Mutations in a minibinder against a bacterial spermatogenesis-associated protein 20-like TRX domain-containing protein

Target sequence, possibly one domain of the protein: MTNRLAKSQSLYLRKHAENPVDWWPWSEEALETARREDKPIFLSIGYSSCHWCTVMEGEAFSDEKIAQYLNEKFLPIKVDREERPDVDSIYMQALQMLTGQGGWPLNIFLTPDDLTPFVGGTYFPVEPRYGRPGFLEVLQKIRGFYDIEKINLTT

Starting binder sequence: PYEGMTRREQIEAELQELRDELIRRAREDGEPVPGEPNEFGGQDVIPAKLMYIARRMHRLLVELEELNQ

Predicted starting complex, target first:
Amino acid sequence: MTNRLAKSQSLYLRKHAENPVDWWPWSEEALETARREDKPIFLSIGYSSCHWCTVMEGEAFSDEKIAQYLNEKFLPIKVDREERPDVDSIYMQALQMLTGQGGWPLNIFLTPDDLTPFVGGTYFPVEPRYGRPGFLEVLQKIRGFYDIEKINLTT
Amino acid sequence: PYEGMTRREQIEAELQELRDELIRRAREDGEPVPGEPNEFGGQDVIPAKLMYIARRMHRLLVELEELNQ
């Protein structure tokens, strides 16, 4: 089964087309769908020669339980920074200002109403390690936070 | 004084002020501070009451990128 990235001109995006994550390209349709369905956006940005982007593609984004939760509770958008350097620029700077760190893969969570970043990071392991939670637990916490604080997070 | 300040320079200055405010408010509220180490349970999540900073930062970053076009 493939997702919407199979039609992309980007080689980097097409390599994610077989992920169990139901990736959207950055598009008006994706943004409108997130707003209509009241789903926080999971924005993931990378590029073809990025080592950690490749690791995350083969691990977290290929994990069936993670993908099921992402597809159900978020609107996952994948961006190739070489195709959309404008989007990369905005959200890399946002990540740096919110967390003090930057880099690729960029993984950032946006409100669906006005695309304001409210959570960010670069790499999330599948399994808990070195005192860090695994990615599924992170997603569950972020969605729970969104549900509880929705009135304050949205305009 | 503002004669030598382009719109880009104004945006960059305001972004710095917002980052400084975010850091100051995070410290006052006992939240994790950007760029500082934290222990287990540190959060990369913006507290809901500080979202006005993130929203303003985002609008300015969008405008800054429009100037690059």

The site comprised a helical stretch of the target from Asp86 to Thr99, a loop and strand from Asp114 to Gly121, and a helical surface around Phe145 and Leu153. The 69-residue binder met it with two helices and the loop between them. Helix 1 rested on target Met97, the loop paired with the strand, and helix 2 reached from target Leu153 to Asp86. Throughout, residues numbered up to 69 belong to the binder and higher numbers to the target. All structures and outcomes were computed for the predicted interface, not measured.

Variant 1, carrying L15Y, V45A and M51R, came out far behind the starting design in the prediction. Binder Leu15 had lain against target Met97, Val45 against Val119 and Phe145, and Met51 against Thr116, Phe118 and Leu153. The variant could not be placed reliably on the target. Enlarging, trimming or charging these nonpolar side chains could each have disturbed the fit.

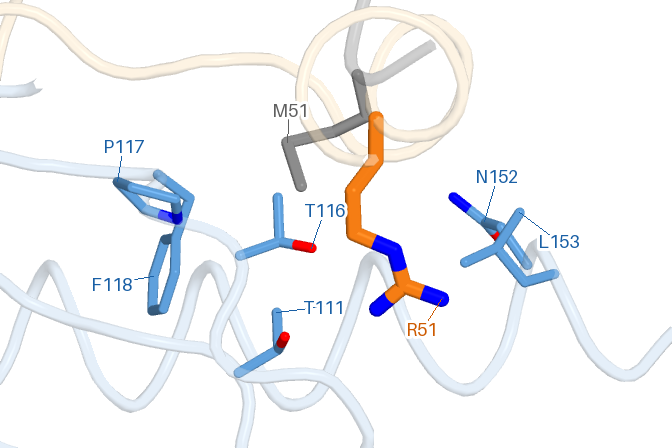
M51R is shown with the old side chain in gray, the new one in orange, and target residues including Thr116, Phe118 and Leu153 in blue. These views use one predicted model apiece and draw its polar contacts as dashes; some don't hold up in repeat predictions, and the text doesn't count them.

Variant 2 combined R19P, V45S and H58Q and was computed to be strongly unfavorable. Again, no dependable binding geometry emerged. Binder His58 had packed against target Tyr91, Leu115 and Pro117, hydrogen bonding to Tyr91 and the Leu115 backbone. Glutamine may not replace its ring, while proline could distort helix 1 and serine would face the nonpolar Val119 and Phe145.

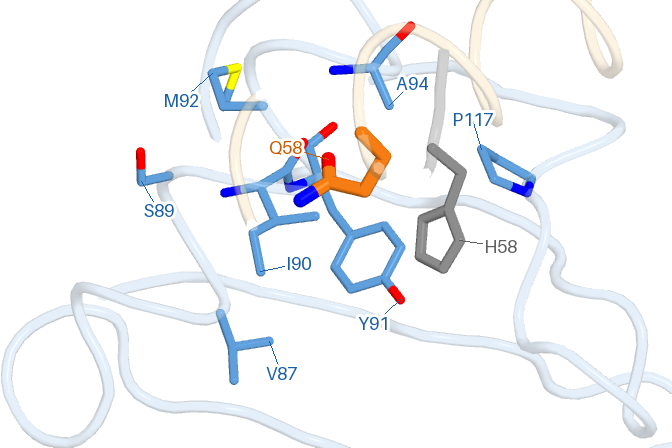
H58Q is laid onto the earlier design's pose, near target Tyr91, Ala94 and Pro117.

With R19K and F40Y, variant 3 outperformed the starting design in silico and became the working design. Lys19 retained the packing against target Met97. In the loop, Phe40 had lacked a stable partner, whereas Tyr40 lay against target Lys141, Ile142 and Phe145, and neighboring Glu39 gained a backbone hydrogen bond to Lys141. Tyrosine may suit this partly polar surface, although the mutations were not tested separately.

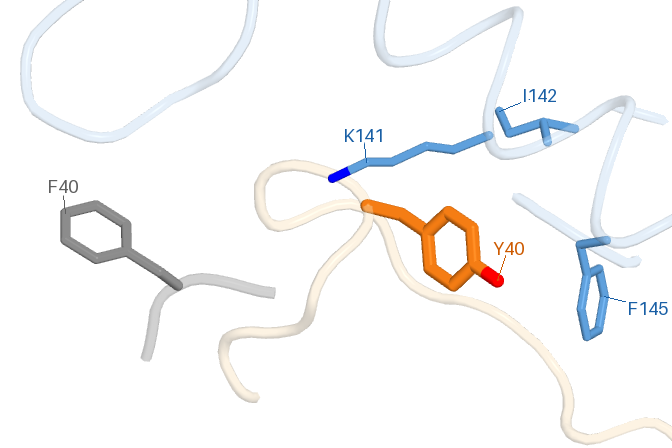
F40Y appears with target Lys141, Ile142 and Phe145, the earlier binder superimposed on the variant's pose.

Y52T and L64F, both in helix 2, were predicted to be deleterious in variant 4. Tyr52 had only grazed target Thr155, while Thr52 packed against it and hydrogen bonded to its backbone. Position 64 stayed at the fringe of target Gln93. These contacts did not explain the decline.

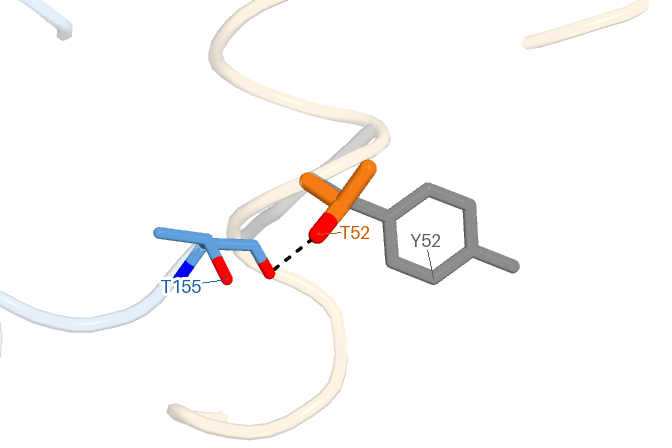
Y52T is shown beside target Thr155.

Variant 5 introduced K19R, G42P and L61I and underperformed by a wide margin in silico. Arg19 added a hydrogen bond to the target Met97 backbone, Pro42 reached Arg132, and Ile61 added Ile90 to its partners. However, binder Tyr40 left Ile142 and Phe145, and Glu39 lost its bond to Lys141. The proline may have reshaped the loop unfavorably in this sequence.

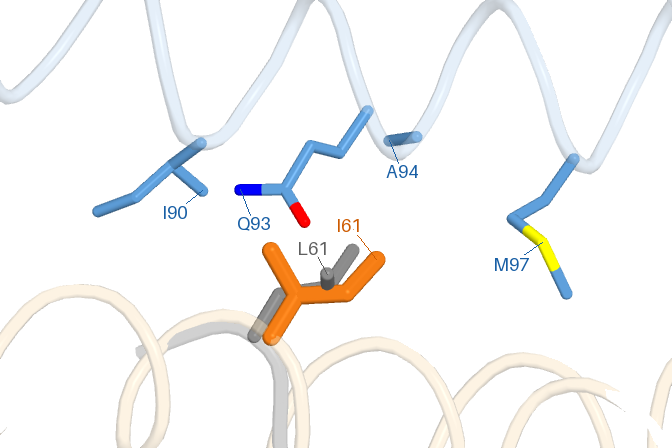
L61I is drawn with target Ile90, Gln93, Ala94 and Met97.

In variant 6, A54S, R55H and H58V were computed to be unfavorable. Binder Arg55 had formed a salt bridge with target Asp114 and hydrogen bonds to the backbone of Ile151, Asn152 and Thr154. The shorter His55 hydrogen bonded only to Asp114 and Thr116. Val58 retained Pro117 but lost the histidine's other contacts, including Tyr91. A new bond from Ser54 to the Pro117 backbone apparently did not compensate.

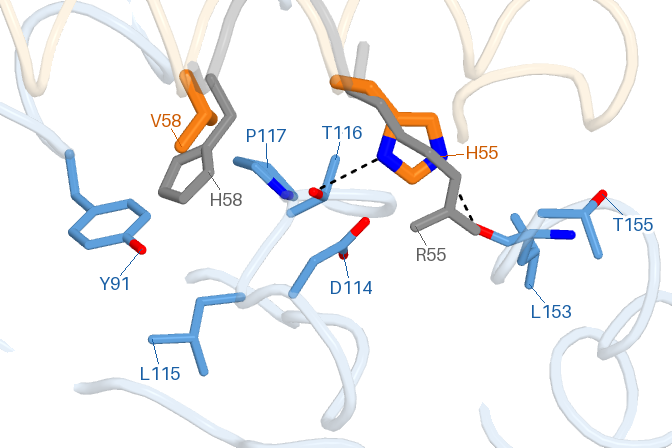
R55H and H58V are shown among target Tyr91, Asp114, Thr116 and Pro117.

K19Y and A48M put variant 7 far behind in the prediction. Tyr19 still touched target Met97, and Met48 added Leu153 to the Glu149 contact of alanine. Meanwhile, the binder loop lost contacts at Glu39 and Tyr40. The long methionine may have displaced the loop, but a cost from Tyr19 could not be excluded.

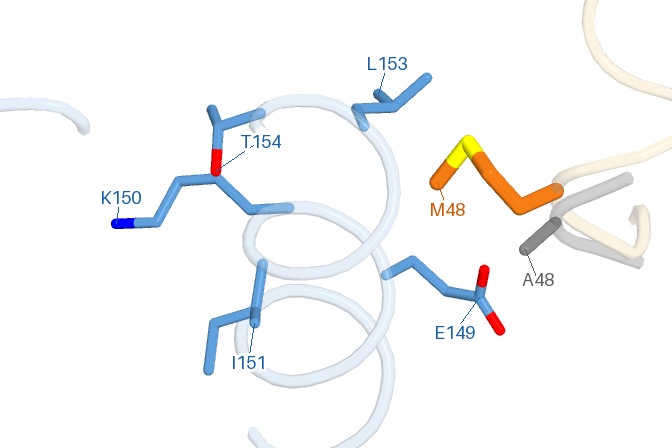
A48M appears alongside target Glu149, Ile151 and Leu153.

Variant 8, with Q43L, A48P and Y52H, was predicted to be roughly neutral and was not kept. Gln43 had packed only against target Phe124, whereas Leu43 also reached the nonpolar Val119, Val138 and Ile142. Pro48 added Phe145 and Asn152, and His52 found no lasting partner. Lost contacts at binder Glu39 and Tyr40 may have offset the new packing.

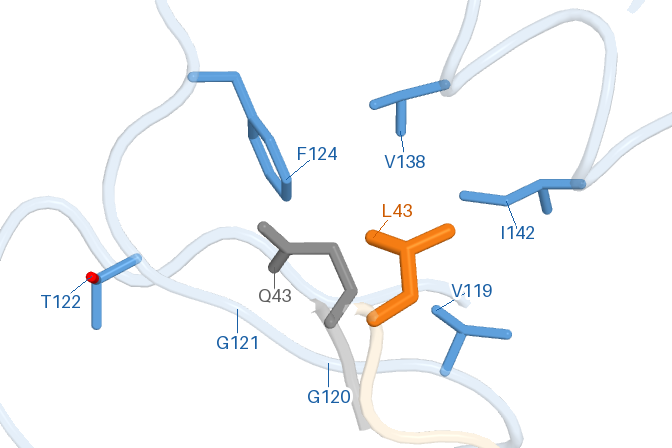
Q43L is shown with target Val119, Phe124, Val138 and Ile142.

Variant 9 carried R55Q and M57A and underperformed the working design in silico. Gln55 stayed against target Thr116 but lost the Asp114 salt bridge and the backbone hydrogen bonds, consistent with a need for charge or reach there. Ala57 still met target Met97, although binder Leu15 no longer did, and Tyr40 again left Ile142 and Phe145.

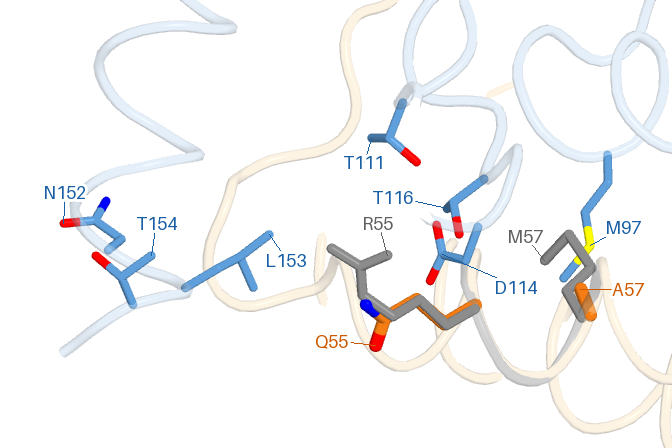
R55Q and M57A are drawn with target Met97, Asp114 and Thr116.

E39P, V45I and M57I left variant 10 about level in the prediction, so the working design stood. Ile45 kept target Val119 and Phe145 and added Lys141, while Ile57 preserved the Met97 contact. Binder positions 39 and 40 disengaged, a loss perhaps balanced by new contacts from Leu22, Pro34 and Gly35 around target Leu98 and Thr99.

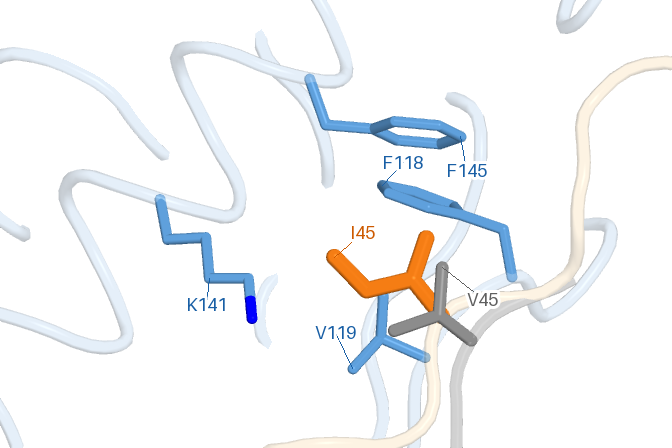
V45I appears with target Phe118, Val119, Lys141 and Phe145.

In variant 11, L15S and E65F were predicted to be severely deleterious, and the complex could not be modelled with confidence. Serine offers little nonpolar surface to target Met97. Binder Glu65 had lain against Asp86 and Ile90 and hydrogen bonded to Ser89, a bond that a phenylalanine side chain cannot make. Either change could have been responsible.

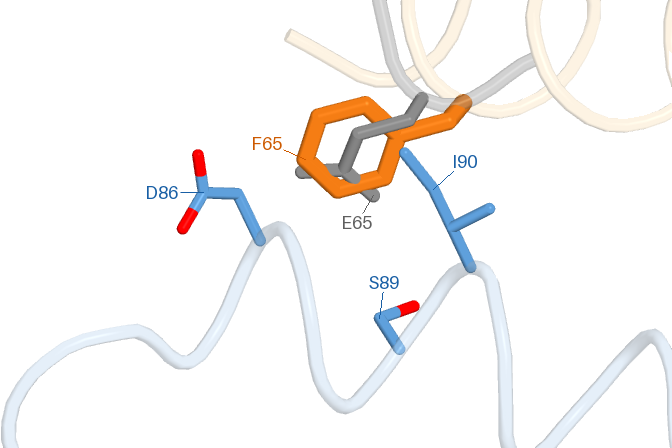
E65F is shown near target Asp86, Ser89 and Ile90.

Variant 12 combined Q43M, D44F and A48P and came out ahead in the prediction. Asp44 had placed a charge beside target Leu98 and Thr99. Phe44 kept those partners and the backbone hydrogen bond to Gly120, and also packed against Leu95, Ile108 and Pro117 through Gly120. Met43 extended from Phe124 to Val119, Gly120 and Val138, and Pro48 added Phe145 and Asn152.

An aromatic ring filling a hydrophobic pocket was the likeliest explanation, since variant 8 had Pro48 and a nonpolar residue 43 without a net gain, but D44F was never isolated. The improvement came although binder Tyr40 left Ile142 and Phe145 and Glu39 lost its bond, so those contacts appeared dispensable here. All three mutations joined R19K and F40Y in the working design.

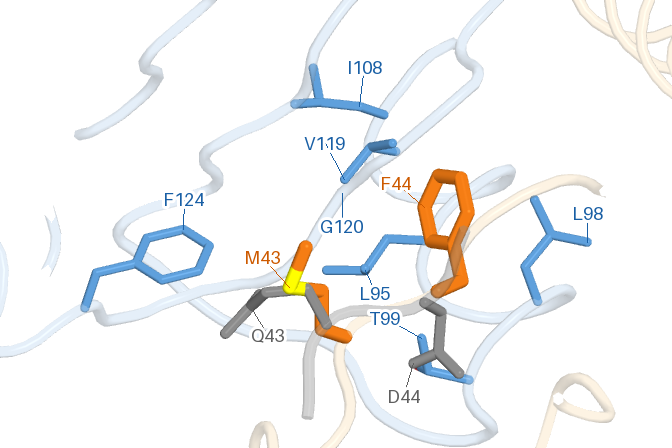
D44F and Q43M are drawn among target Leu95, Leu98, Ile108, Val119 and Phe124.

K19R, G42P and M57I were computed to make little difference in variant 13 and were not retained. Arg19 and Ile57 reproduced the existing contacts with target Met97, and Pro42 merely brushed Gln101 and Gly121. A new salt bridge from binder Glu39 to Lys141 and a hydrogen bond from His58 to Tyr91 brought no evident net gain.

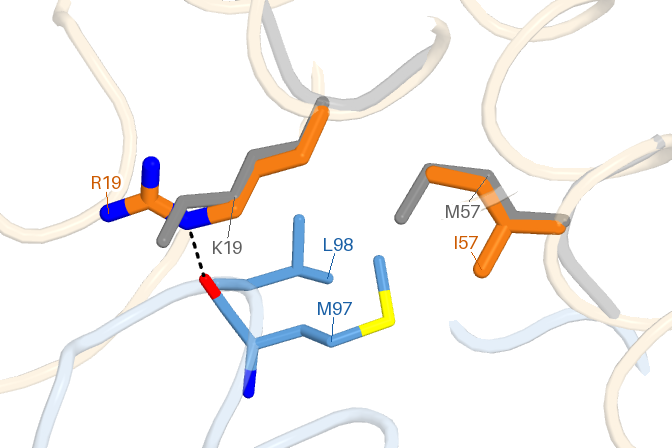
K19R and M57I appear beside target Met97 and Leu98.

Variant 14, bearing K19R and V45I, performed about as well as the working design in silico and did not replace it. Ile45 covered target Val119 and Phe145 as valine had, suggesting that either branched side chain fits. Arg19 packed against Met97 without the lysine's hydrogen bond. Elsewhere, binder Phe44 lost Leu95 and Pro117, while His58 regained its bond to Tyr91.

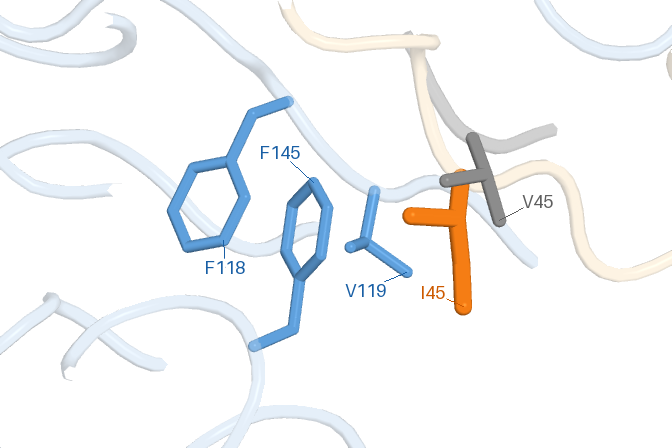
V45I is shown with target Phe118, Val119 and Phe145.

With V45Y, I46V and R55S, variant 15 came out behind in the prediction. Val46 preserved the packing against target Leu98 and Phe118 and the backbone pairing. Tyr45, however, kept Phe145 but lost Val119, and Ser55 scarcely reached Asp114 and Thr116 and no longer bonded to the Leu153 backbone. Excess bulk at 45 or insufficient length at 55 could account for the result.

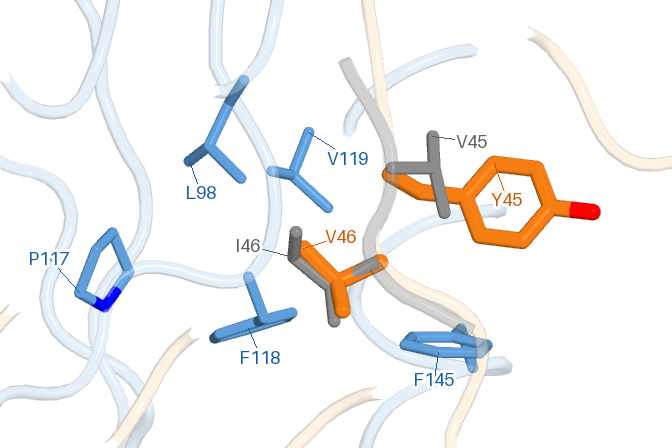
I46V and V45Y are drawn with target Leu98, Phe118, Val119 and Phe145.

Variant 16 introduced P37K, G42P and L61I, which together were predicted to be about neutral and were not carried forward. Position 37 remained unengaged, Pro42 met target Gln101, and Ile61 added Ile90, while binder Ile46 lost Leu98. G42P and L61I had both been part of the large decline in variant 5, so their effect may depend on the surrounding sequence.

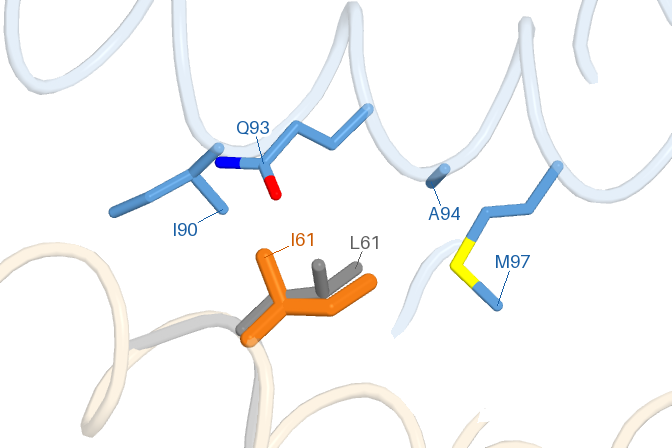
L61I appears among target Ile90, Gln93, Ala94 and Met97.

K19R, G42P and M43L placed variant 17 roughly even with the working design in the prediction, and it was not adopted. Leu43 retained target Val119, Gly120 and Phe124 but lost Val138, while binder Pro48 gained Leu153. Arg19 matched the lysine's contacts, and Pro42 touched the target only lightly. Leucine thus seemed an adequate substitute on this nonpolar patch.

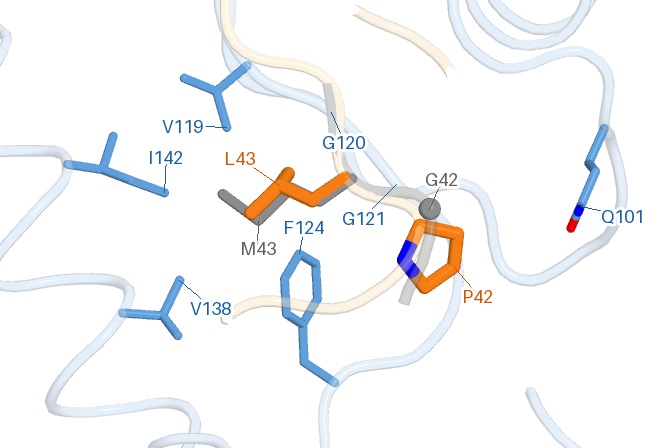
M43L and G42P are shown with target Gln101, Val119, Gly120 and Phe124.

The best design was variant 12, containing R19K, F40Y, Q43M, D44F and A48P. It came out far ahead of the starting design in the prediction, with a confidently modelled interface.

Final binder sequence: PYEGMTRREQIEAELQELKDELIRRAREDGEPVPGEPNEYGGMFVIPPKLMYIARRMHRLLVELEELNQ

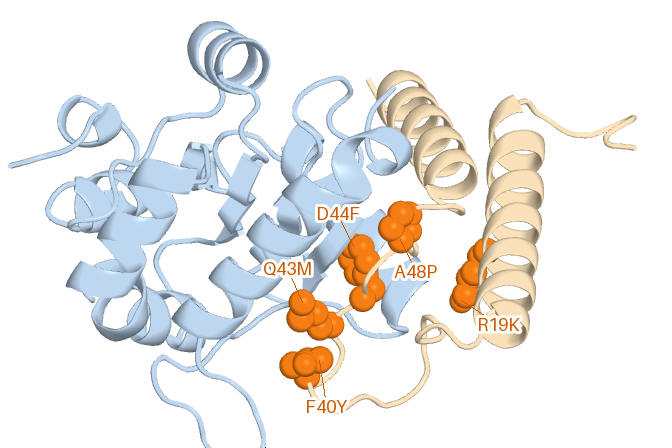
The whole final complex is shown with the target in pale blue, the binder in pale orange, and side chains that differ from the start as orange spheres.

Overall, the predictions favored a hydrophobic binder loop whose backbone paired with target Phe118 and Gly120. This meant methionine or leucine at 43, phenylalanine at 44 toward target Leu95, Leu98 and Ile108, valine or isoleucine at 45, and a branched nonpolar residue at 46, with proline accommodated at 48. In the helices, they favored leucine at 15, lysine or arginine at 19, and methionine or isoleucine at 57 around target Met97. They also favored keeping Met51 against Phe118, the long, cationic Arg55 near Asp114, His58 between Tyr91 and Pro117, an aliphatic residue at 61 against Ala94, and Glu65 near Ser89. The changes to avoid, all inferred from combined mutations, were small or aromatic residues at 45, methionine at 48, a charge at 51, shorter side chains at 55, proline or tyrosine at 19, and the tested replacements of Leu15, His58 and Glu65.